Engineer: The target is a bacterial short-chain dehydrogenase: MALSADLTGRVAVVTGASSGIGRHFCGLLADSGATVVAAARRTERLAGLRRPDGRIIPETCDVTVTDDCERVVDRAAELGGPHILVNAAGFGDAVPALEHPVEEFRRTLDVDLTATFEMSVLAARAMDGRGGSIVNIASILGLVGSWPVTQAAYCAAKGGVVNLTRQLGAEWAEKDVRVNAIAPGWFPSEQTEEMLAREDSIRWLRRNTPMRRVGRLEELDGALLLLVDDASGFITGQTIAVDGGWTAR

The starting nanobody, numbered sequentially, is: QVQLVESGGGPVEAGGSLRLSCAASGRTVDIYAMAWFRQAPGKEREFLSVLNLDYDHASIADSVKGRFTMSRDPAKITVYLQMNGLKPEDTAVYYCAATESDFFFFPRLVEGYDDWGQGTQVTVSS

Predicted starting complex, target first:
Amino acid sequence: MALSADLTGRVAVVTGASSGIGRHFCGLLADSGATVVAAARRTERLAGLRRPDGRIIPETCDVTVTDDCERVVDRAAELGGPHILVNAAGFGDAVPALEHPVEEFRRTLDVDLTATFEMSVLAARAMDGRGGSIVNIASILGLVGSWPVTQAAYCAAKGGVVNLTRQLGAEWAEKDVRVNAIAPGWFPSEQTEEMLAREDSIRWLRRNTPMRRVGRLEELDGALLLLVDDASGFITGQTIAVDGGWTAR
Amino acid sequence: QVQLVESGGGPVEAGGSLRLSCAASGRTVDIYAMAWFRQAPGKEREFLSVLNLDYDHASIADSVKGRFTMSRDPAKITVYLQMNGLKPEDTAVYYCAATESDFFFFPRLVEGYDDWGQGTQVTVSS
């Protein structure tokens, strides 16, 4: 039996909606009854999210452009929300730190961290008087460093997201705006487990995950539904690692 | 499902330049990232560069940094590899690759890519 939530009448905003986790969560929230404003840069990838029930509404959005972020939140407000924000926009850049141009470091922070902050502020203002739930997609690499793959900018950005979640959860508690994070481990969105098992690097990931496998996208569902549901009204400022035990040791 | 066609290869003198193109067709909406690899005779495929299409961010291998640049046509799913200061050791078959996956992405690994072009030969004479 799967965990479920009834989000009928709720309006969610999901950034990074063309990405694996963001795309998956759009479907999960819509399946749970929410109307989803699905935001991402590439309009053509958003068109594939449309559903016969009309619950997924694509919006072109570069999260580093303030006007785009405002338009996305305004669209959710026109629909009676937002009630839920999922900050899933982000990317990694696997570059050795000694060879990482600082402007590229800044670019990762702009997308993964600064945009998370700006979207959260805009959503929280639109939640005034009502409250809501903000779920940031962090990473296990916001909790521990990355080795042997070098990703200093990503680790820094996701570490920032973890503590920003803590800060905004505390700061907005009196406004009934809860802010929490999911820290995923290793989840292949379109790759098969057999392909993953054939490479030394991928086999190393399996060996070093206590559960001895990578996750499946649906294994993130429980954390999201838990955090957005009204039953979790006393949970804020927290980060839930969904990582097969990676960060537990 | 996604077809990738490289062009722009051929013979070139050492110190010269070439611009490779890779045109994507088919279900291009599903492409998250596109990359360039090369394979010299008797060697494994070598990662050169990747462009993340969702965030318009390029990364390039140290071995060619400063000489090679990856870019895209903003109007269509076509990526380019500009190669300057070519050397005889750059002689290889150059491959374009694409992936739909943004999660668990290992851009340096051949296995991270779902679709491949047929390759285009670059031959640098001394």
């Amino acid at each position: 039996m799967a965990l479920s939530a009834d989000l009928t009448g709720r309006v969610a905003v999901v950034t990074g909606a063309s990405s694996g986790i963001g795309r998956h969560f759009c479907g999960l929230l819509a399946d749970s009854g929410a109307t989803v404003v699905a935001a991402a840069r590439r309009t053509e990838r958003l068109a594939g999210l449309r559903r016969p029930d009309g619950r997924i509404i694509p919006e072109t959005c570069d999260v580093t452009v303030t006007d785009d972020c405002e338009r996305v939140v305004d669209r959710a407000a026109e629909l009676g929300g937002p009630h839920i924000l999922v900050n899933a926009a982000g990317f990694g850049d696997a570059v050795p730190a000694l060879e990482h141009p600082v402007e590229e470091f800044r670019r990762t922070l702009d997308v993964d961290l600064t945009a998370t902050f700006e979207m959260s502020v805009l959503a929280a203002r639109a939640m005034d008087g009502r409250g809501g739930s903000i779920v940031n997609i962090a990473s296990i690499l916001g909790l521990v460093g990355s080795w042997p793959v070098t990703q200093a900018a990503y680790c820094a950005a996701k570490g920032g997201v973890v503590n920003l979640t803590r800060q905004l959860g505390a700061e907005w508690a009196e406004k009934d705006v809860r802010v929490n994070a999911i820290a995923p481990g290793w989840f292949p969105s379109e790759q098969t487990e057999e392909m993953l098992a054939r490479e030394d690097s991928i086999r190393w990931l399996r060996r070093n995950t206590p559960m001895r496998r990578v996750g499946r996208l649906e294994e993130l569902d429980g954390a999201l539904l838990l955090l957005v549901d009204d039953a979790s009204g006393f949970i804020t400022g927290q980060t839930i690692a969904v990582d097969g035990g990676w960060t537990a040791r | 499902q996604v077809q990738l066609v490289e062009s722009g290869g051929g013979p070139v003198e050492a110190g010269g330049s070439l611009r490779l193109s890779c045109a994507a067709s088919g279900r291009t909406v599903d492409i998250y990232a596109m990359a360039w690899f090369r394979q010299a005779p008797g060697k494994e495929r070598e990662f050169l560069s990747v462009l993340n299409l969702d965030y318009d961010h390029a990364s390039i291998a140290d071995s060619v940094k400063g000489r090679f640049t990856m870019s895209r046509d903003p109007a269509k799913i076509t990526v380019y590899l500009q190669m300057n200061g070519l050397k005889p050791e750059d002689t290889a078959v150059y491959y374009c690759a694409a992936t739909e996956s943004d999660f668990f992405f290992f851009p340096r690994l051949v296995e991270g890519y779902d679709d491949w072009g047929q390759g285009t030969q670059v031959t640098v004479s001394s």

Analyst: All structures and binding effects here are predictions, not measurements, and may be mistaken.

Engineer: What does F103L/F106L/D114G do in CDR3? Phe103 rests on the target's Trp186, Phe187 and Pro188, Phe106 on its Val149 and Leu205, and Asp114 has no stable contact.

Analyst: It is predicted to boost binding and becomes the best design so far. Leu103 has no lasting partner, Leu106 meets the target's Leu196, and Gly114 grazes its Met195. Smaller side chains may let the loop settle, but no substitution can be credited individually.

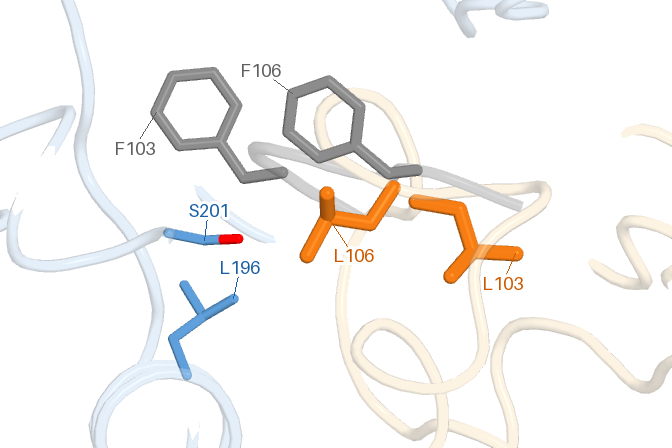
F103L and F106L near target Leu196 and Ser201, with old side chains gray, new ones orange and target residues blue. Here and below, any dashes link polar atoms that lie close in one sampled model; the discussion ignores those that don't recur across predictions.

Engineer: And D56G/F105W? Asp56 in CDR2 brushes the target's Arg41, while Phe105 in CDR3 lies against its Trp186.

Analyst: The modelled interface deteriorates sharply, leaving no reliable pose. Glycine may loosen CDR2, or tryptophan may crowd a hydrophobic patch.

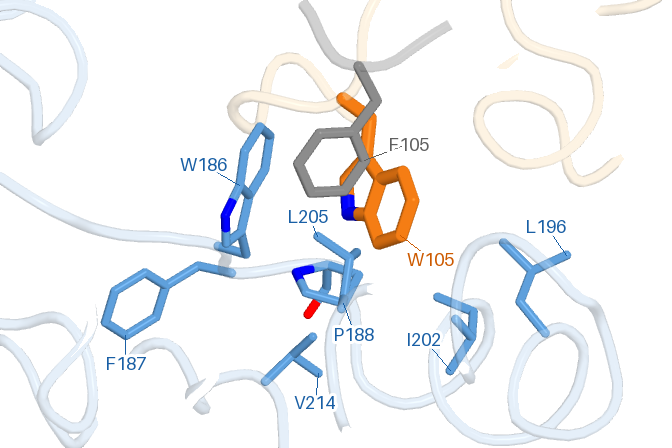
F105W with target Trp186, Pro188 and Leu205.

Engineer: What about L109K, where CDR3's leucine has no regular target partner?

Analyst: Predicted binding is reduced. Lys109 only skims the target's Glu199, so the opposite charges apparently gain little. The nanobody's Glu111 also reaches target Arg198, but neither contact explains the loss.

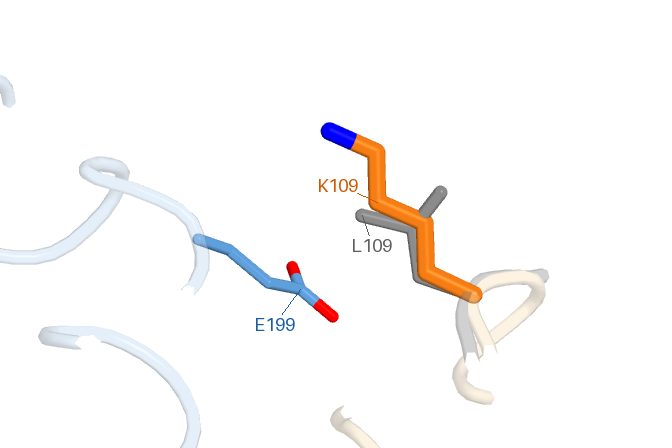
L109K beside target Glu199.

Engineer: Consider D54E/F105L/Y113Q. Asp54 in CDR2 hydrogen-bonds to the target's Ser18 and forms salt bridges with its Arg42 and Arg45. Phe105 contacts target Trp186, and CDR3's Tyr113 grazes target Met195.

Analyst: This mutant comes out far behind in the prediction, without a dependable pose. Glutamate keeps the charge but may be too long for that network, though losing either aromatic ring could also matter.

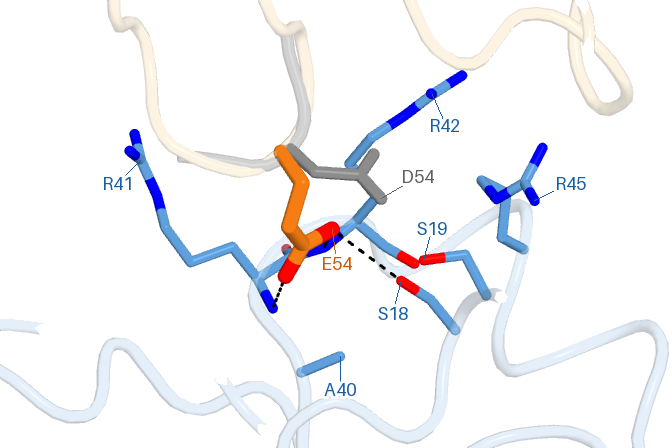
D54E among target Ser18, Arg42 and Arg45.

Engineer: How does L53F/S59Y fare in CDR2? Leu53 leans on the target's Arg42, and Ser59 hydrogen-bonds to its Asp93.

Analyst: It underperforms in silico. Phe53 still meets Arg42, but Tyr59 loses hold of the target. The missing serine bond is a plausible cause, despite a new one from the nanobody's His57 to target Glu104, though Phe53 may contribute.

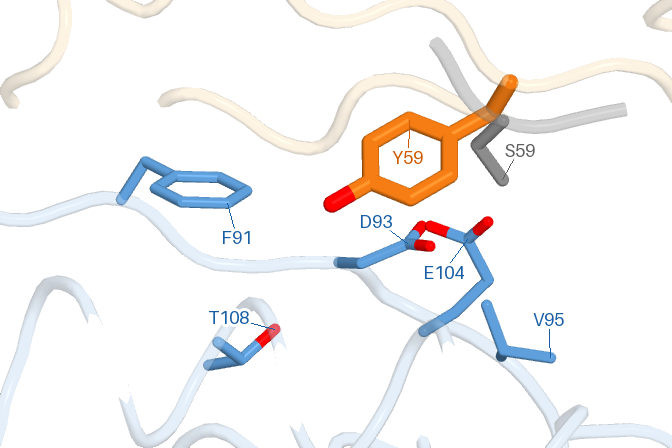
S59Y near target Phe91, Asp93 and Glu104.

Engineer: What of E100P? This CDR3 glutamate sits against the target's Gln191.

Analyst: Predicted binding is essentially unchanged, so it is not kept. Proline only brushes Gln191, while the nanobody's Leu103 and Phe104 gain packing on target Phe187 and Thr192, respectively. These shifts may cancel out.

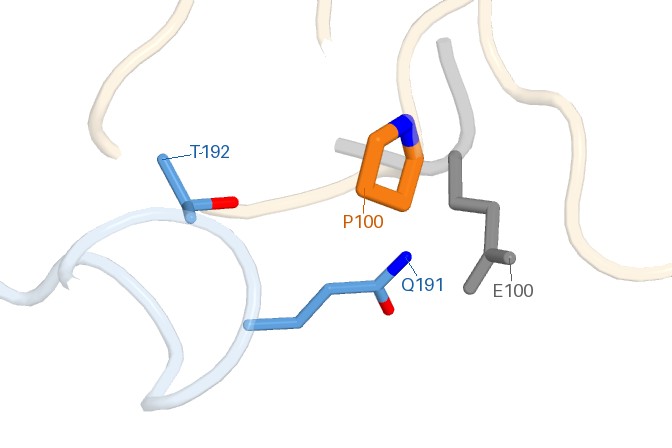
E100P beside target Gln191 and Thr192.

Engineer: And D56V alone, replacing that light touch on the target's Arg41?

Analyst: It is predicted to diminish binding. Val56 packs against Arg41 and CDR3 gains contacts, yet that does not compensate. A negative charge may suit this arginine-rich region better than a hydrophobic group.

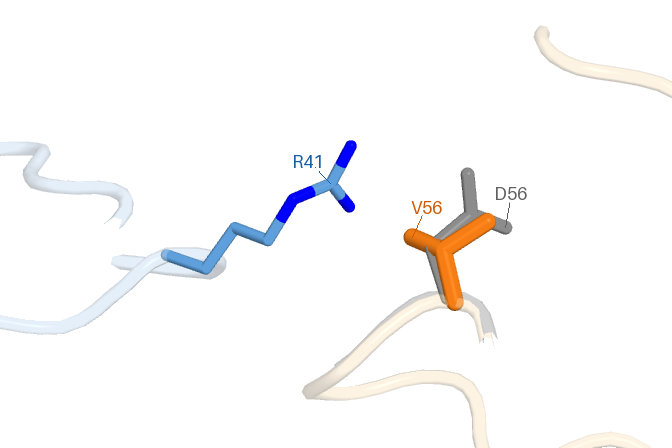
D56V beside target Arg41.

Engineer: What happens with D54L, at the aspartate linking the target's Ser18, Arg42 and Arg45?

Analyst: Predicted binding is drastically reduced, and no credible pose emerges. Leucine is roughly similar in shape but forms neither salt bridges nor side-chain hydrogen bonds, which suggests the carboxylate anchors the interface.

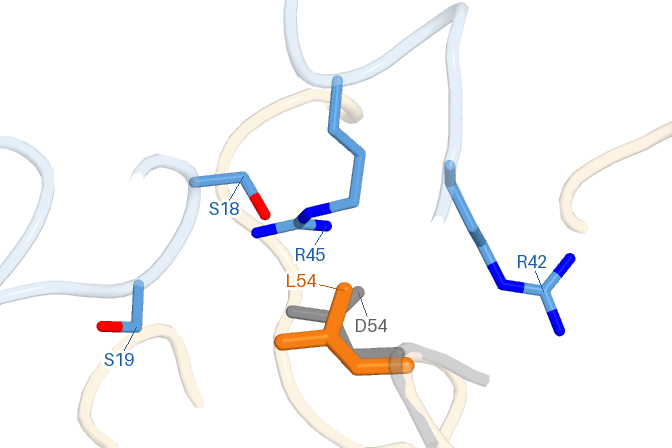
D54L among target Ser18, Ser19, Arg42 and Arg45.

Engineer: How about A58I? This CDR2 alanine hardly reaches the target's Glu104.

Analyst: The modelled interface improves, making this the best design so far. Ile58 remains marginal, but its neighbors engage: Leu53's backbone hydrogen-bonds to target Arg41, Asp56 packs on that arginine, and His57 bonds to target Glu104. The branched side chain may brace the loop.

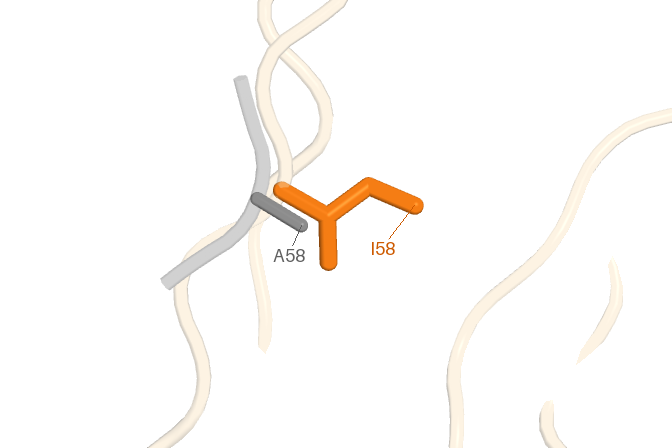
A58I, with no target residue close enough to draw.

Engineer: With Ile58 present, what does L109K do? The leucine still lacks a stable contact.

Analyst: Predicted binding stays about level, and leucine remains. Lys109 finds no partner either. Elsewhere the nanobody's Lys65 gains a hydrogen bond to target Glu99's backbone, while its Asp56 loses a salt bridge to target Arg41. Lysine shows no advantage in either background.

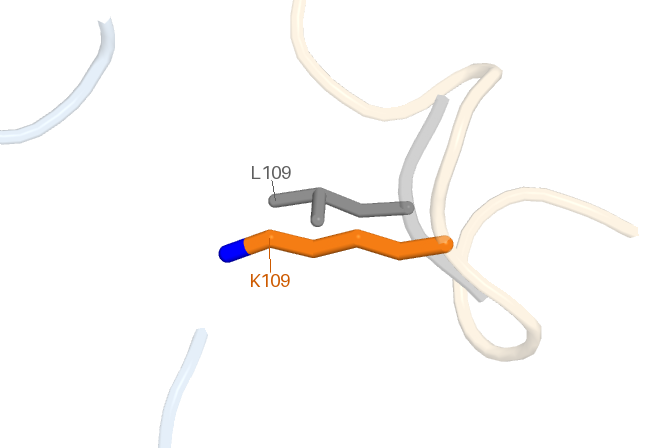
L109K, with no target residue within drawing range.

Engineer: Take I31N/F104L/L106K. In CDR1, Ile31's backbone bonds to the target's Arg42 and Arg45. In CDR3, Phe104 covers target Trp186, Pro188, Thr192, Leu196 and Leu205, and Leu106 touches target Val149.

Analyst: It underperforms badly in silico. Asn31 preserves the backbone bonds, but Leu104 gives up Thr192 and Leu196, and Lys106 merely grazes target Ser201. Thinner packing and a charge near a hydrophobic surface are likely culprits, though their effects cannot be separated.

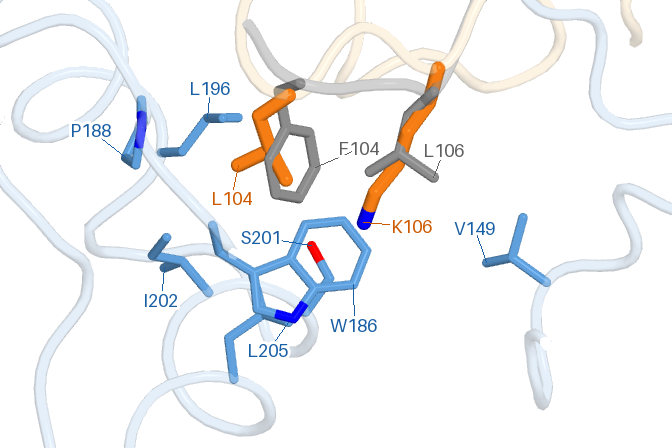
F104L and L106K near target Val149, Trp186, Ser201 and Leu205.

Engineer: And L53Q? The leucine packs against the target's Arg42, with a backbone hydrogen bond to its Arg41.

Analyst: That comes out behind in the prediction. Gln53 retains the packing but loses the bond. Leucine may position this stretch of backbone better than a flexible, polar side chain.

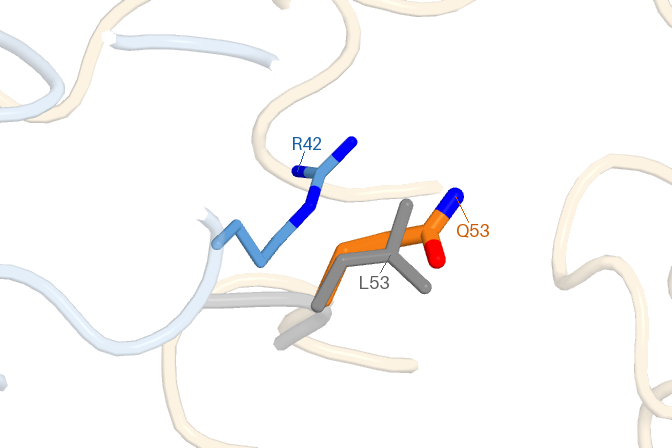
L53Q beside target Arg42.

Engineer: What about D54I/S59I/F105W? Asp54 engages the target's Ser18, Ser19, Arg42 and Arg45, Ser59 bonds to its Asp93, and Phe105 now rests on its Tyr154.

Analyst: The modelled interface deteriorates severely, and the pose is too uncertain to read. Removing the carboxylate could suffice, as D54L suggests, so this says little about the other substitutions.

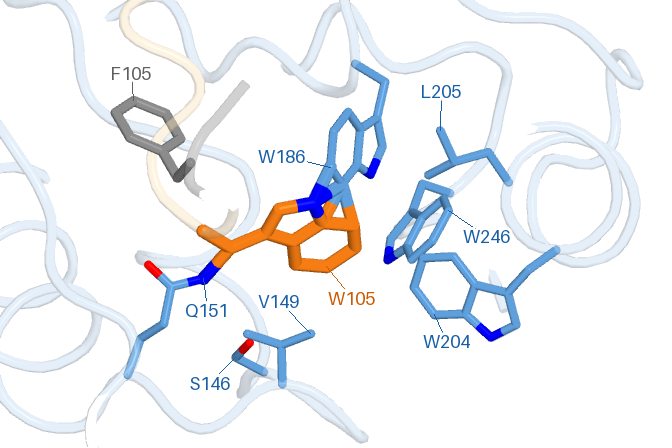
F105W near target Val149, Trp186 and Leu205.

Engineer: How does Y32K fare? This CDR1 tyrosine lightly touches the target's Ser19, Arg42, Arg45, Gly90 and Phe91.

Analyst: It is predicted to diminish binding greatly, with no trustworthy pose. The ring may fill space or support the loops despite its faint contacts, and lysine would bring positive charge near the arginines.

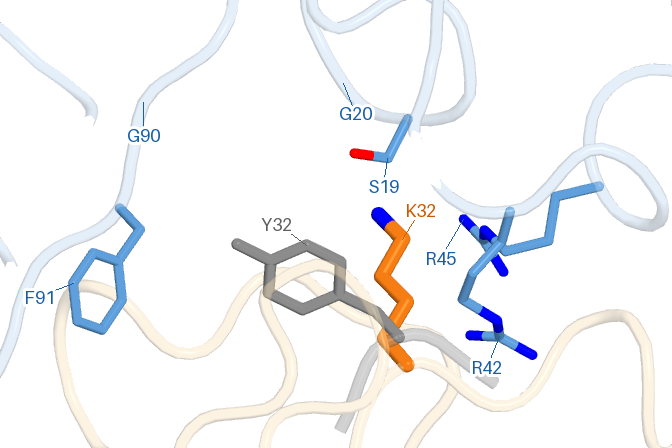
Y32K among target Ser19, Arg42, Arg45 and Phe91.

Engineer: What does E100P do alongside Ile58? The glutamate still lies against the target's Gln191.

Analyst: Here predicted binding is improved, and this becomes the best design so far. Pro100 maintains that packing and the nanobody's Phe104 reaches target Gln151, although its Ile31 loses the bond to target Arg45. Proline may stiffen CDR3 usefully, but its earlier neutral result suggests the benefit depends on context.

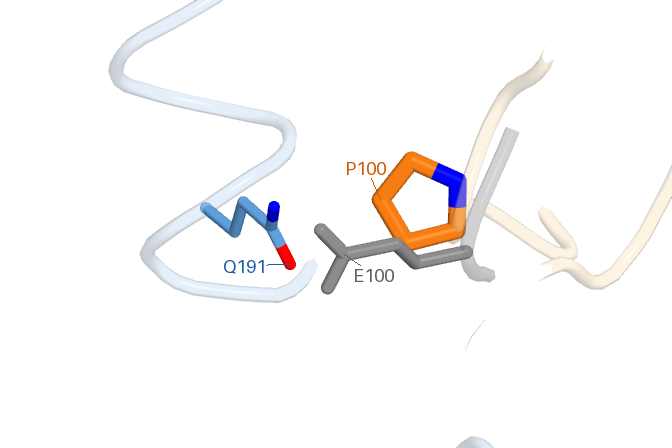
E100P beside target Gln191.

Engineer: And F104I/P107L in CDR3? Phe104 now contacts the target's Gly92, Gln151, Tyr154 and Trp186, while Pro107 has no persistent partner.

Analyst: This mutant outperforms in silico and is kept. Ile104 leaves Trp186, holds the other contacts and adds target Asp93 and Ala94, while Leu107 stays unengaged. Isoleucine may fit this spot better, or removing proline may let the loop adjust.

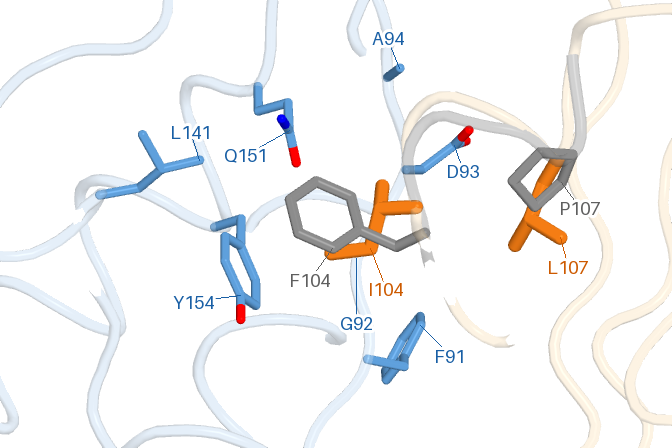
F104I and P107L near target Gly92, Asp93, Ala94, Gln151 and Tyr154.

Engineer: Which design is best overall, and what does this target want?

Analyst: That last mutant, carrying A58I/E100P/F103L/F104I/F106L/P107L/D114G, has a confidently modelled interface and comes out far ahead of the start in the prediction: QVQLVESGGGPVEAGGSLRLSCAASGRTVDIYAMAWFRQAPGKEREFLSVLNLDYDHISIADSVKGRFTMSRDPAKITVYLQMNGLKPEDTAVYYCAATPSDLIFLLRLVEGYGDWGQGTQVTVSS

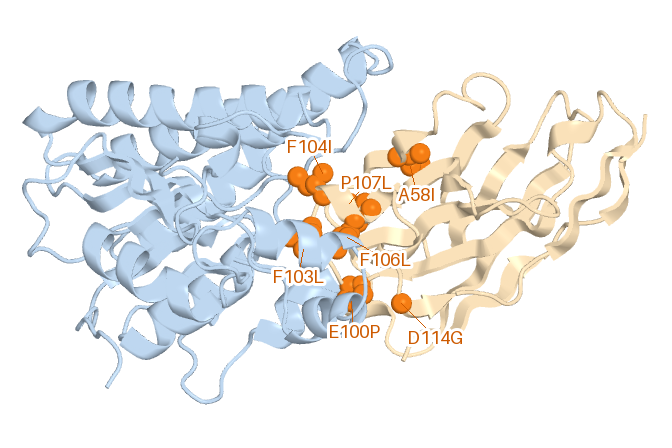
The final complex, with the target pale blue, the nanobody pale orange and changed side chains as orange spheres.

The predictions favor a polar anchor in CDR2: Asp54 against the target's Ser18, Ser19, Arg42 and Arg45, flanked by Leu53 and Asp56. Tyr55 and His57, never varied, pack on target Phe91, while Ser59 bonds to target Asp93 and Ile58 seems to help indirectly. CDR1 contributes backbone bonds to the arginines and prefers tyrosine to lysine at position 32.

In CDR3 they favor Pro100, given Ile58, and a hydrophobic stretch: Leu103 on target Pro188, Ile104 by target Gln151 and Tyr154, Phe105 on target Trp186 and Leu205, and Leu106 on target Leu196.

They argue against replacing Asp54, placing lysine at 32 or valine at 56, and making 53 polar, while lysine at 109 offers nothing. Replacing Ser59 or Phe105, or charging 106, also looks risky, though those substitutions appear only in combinations.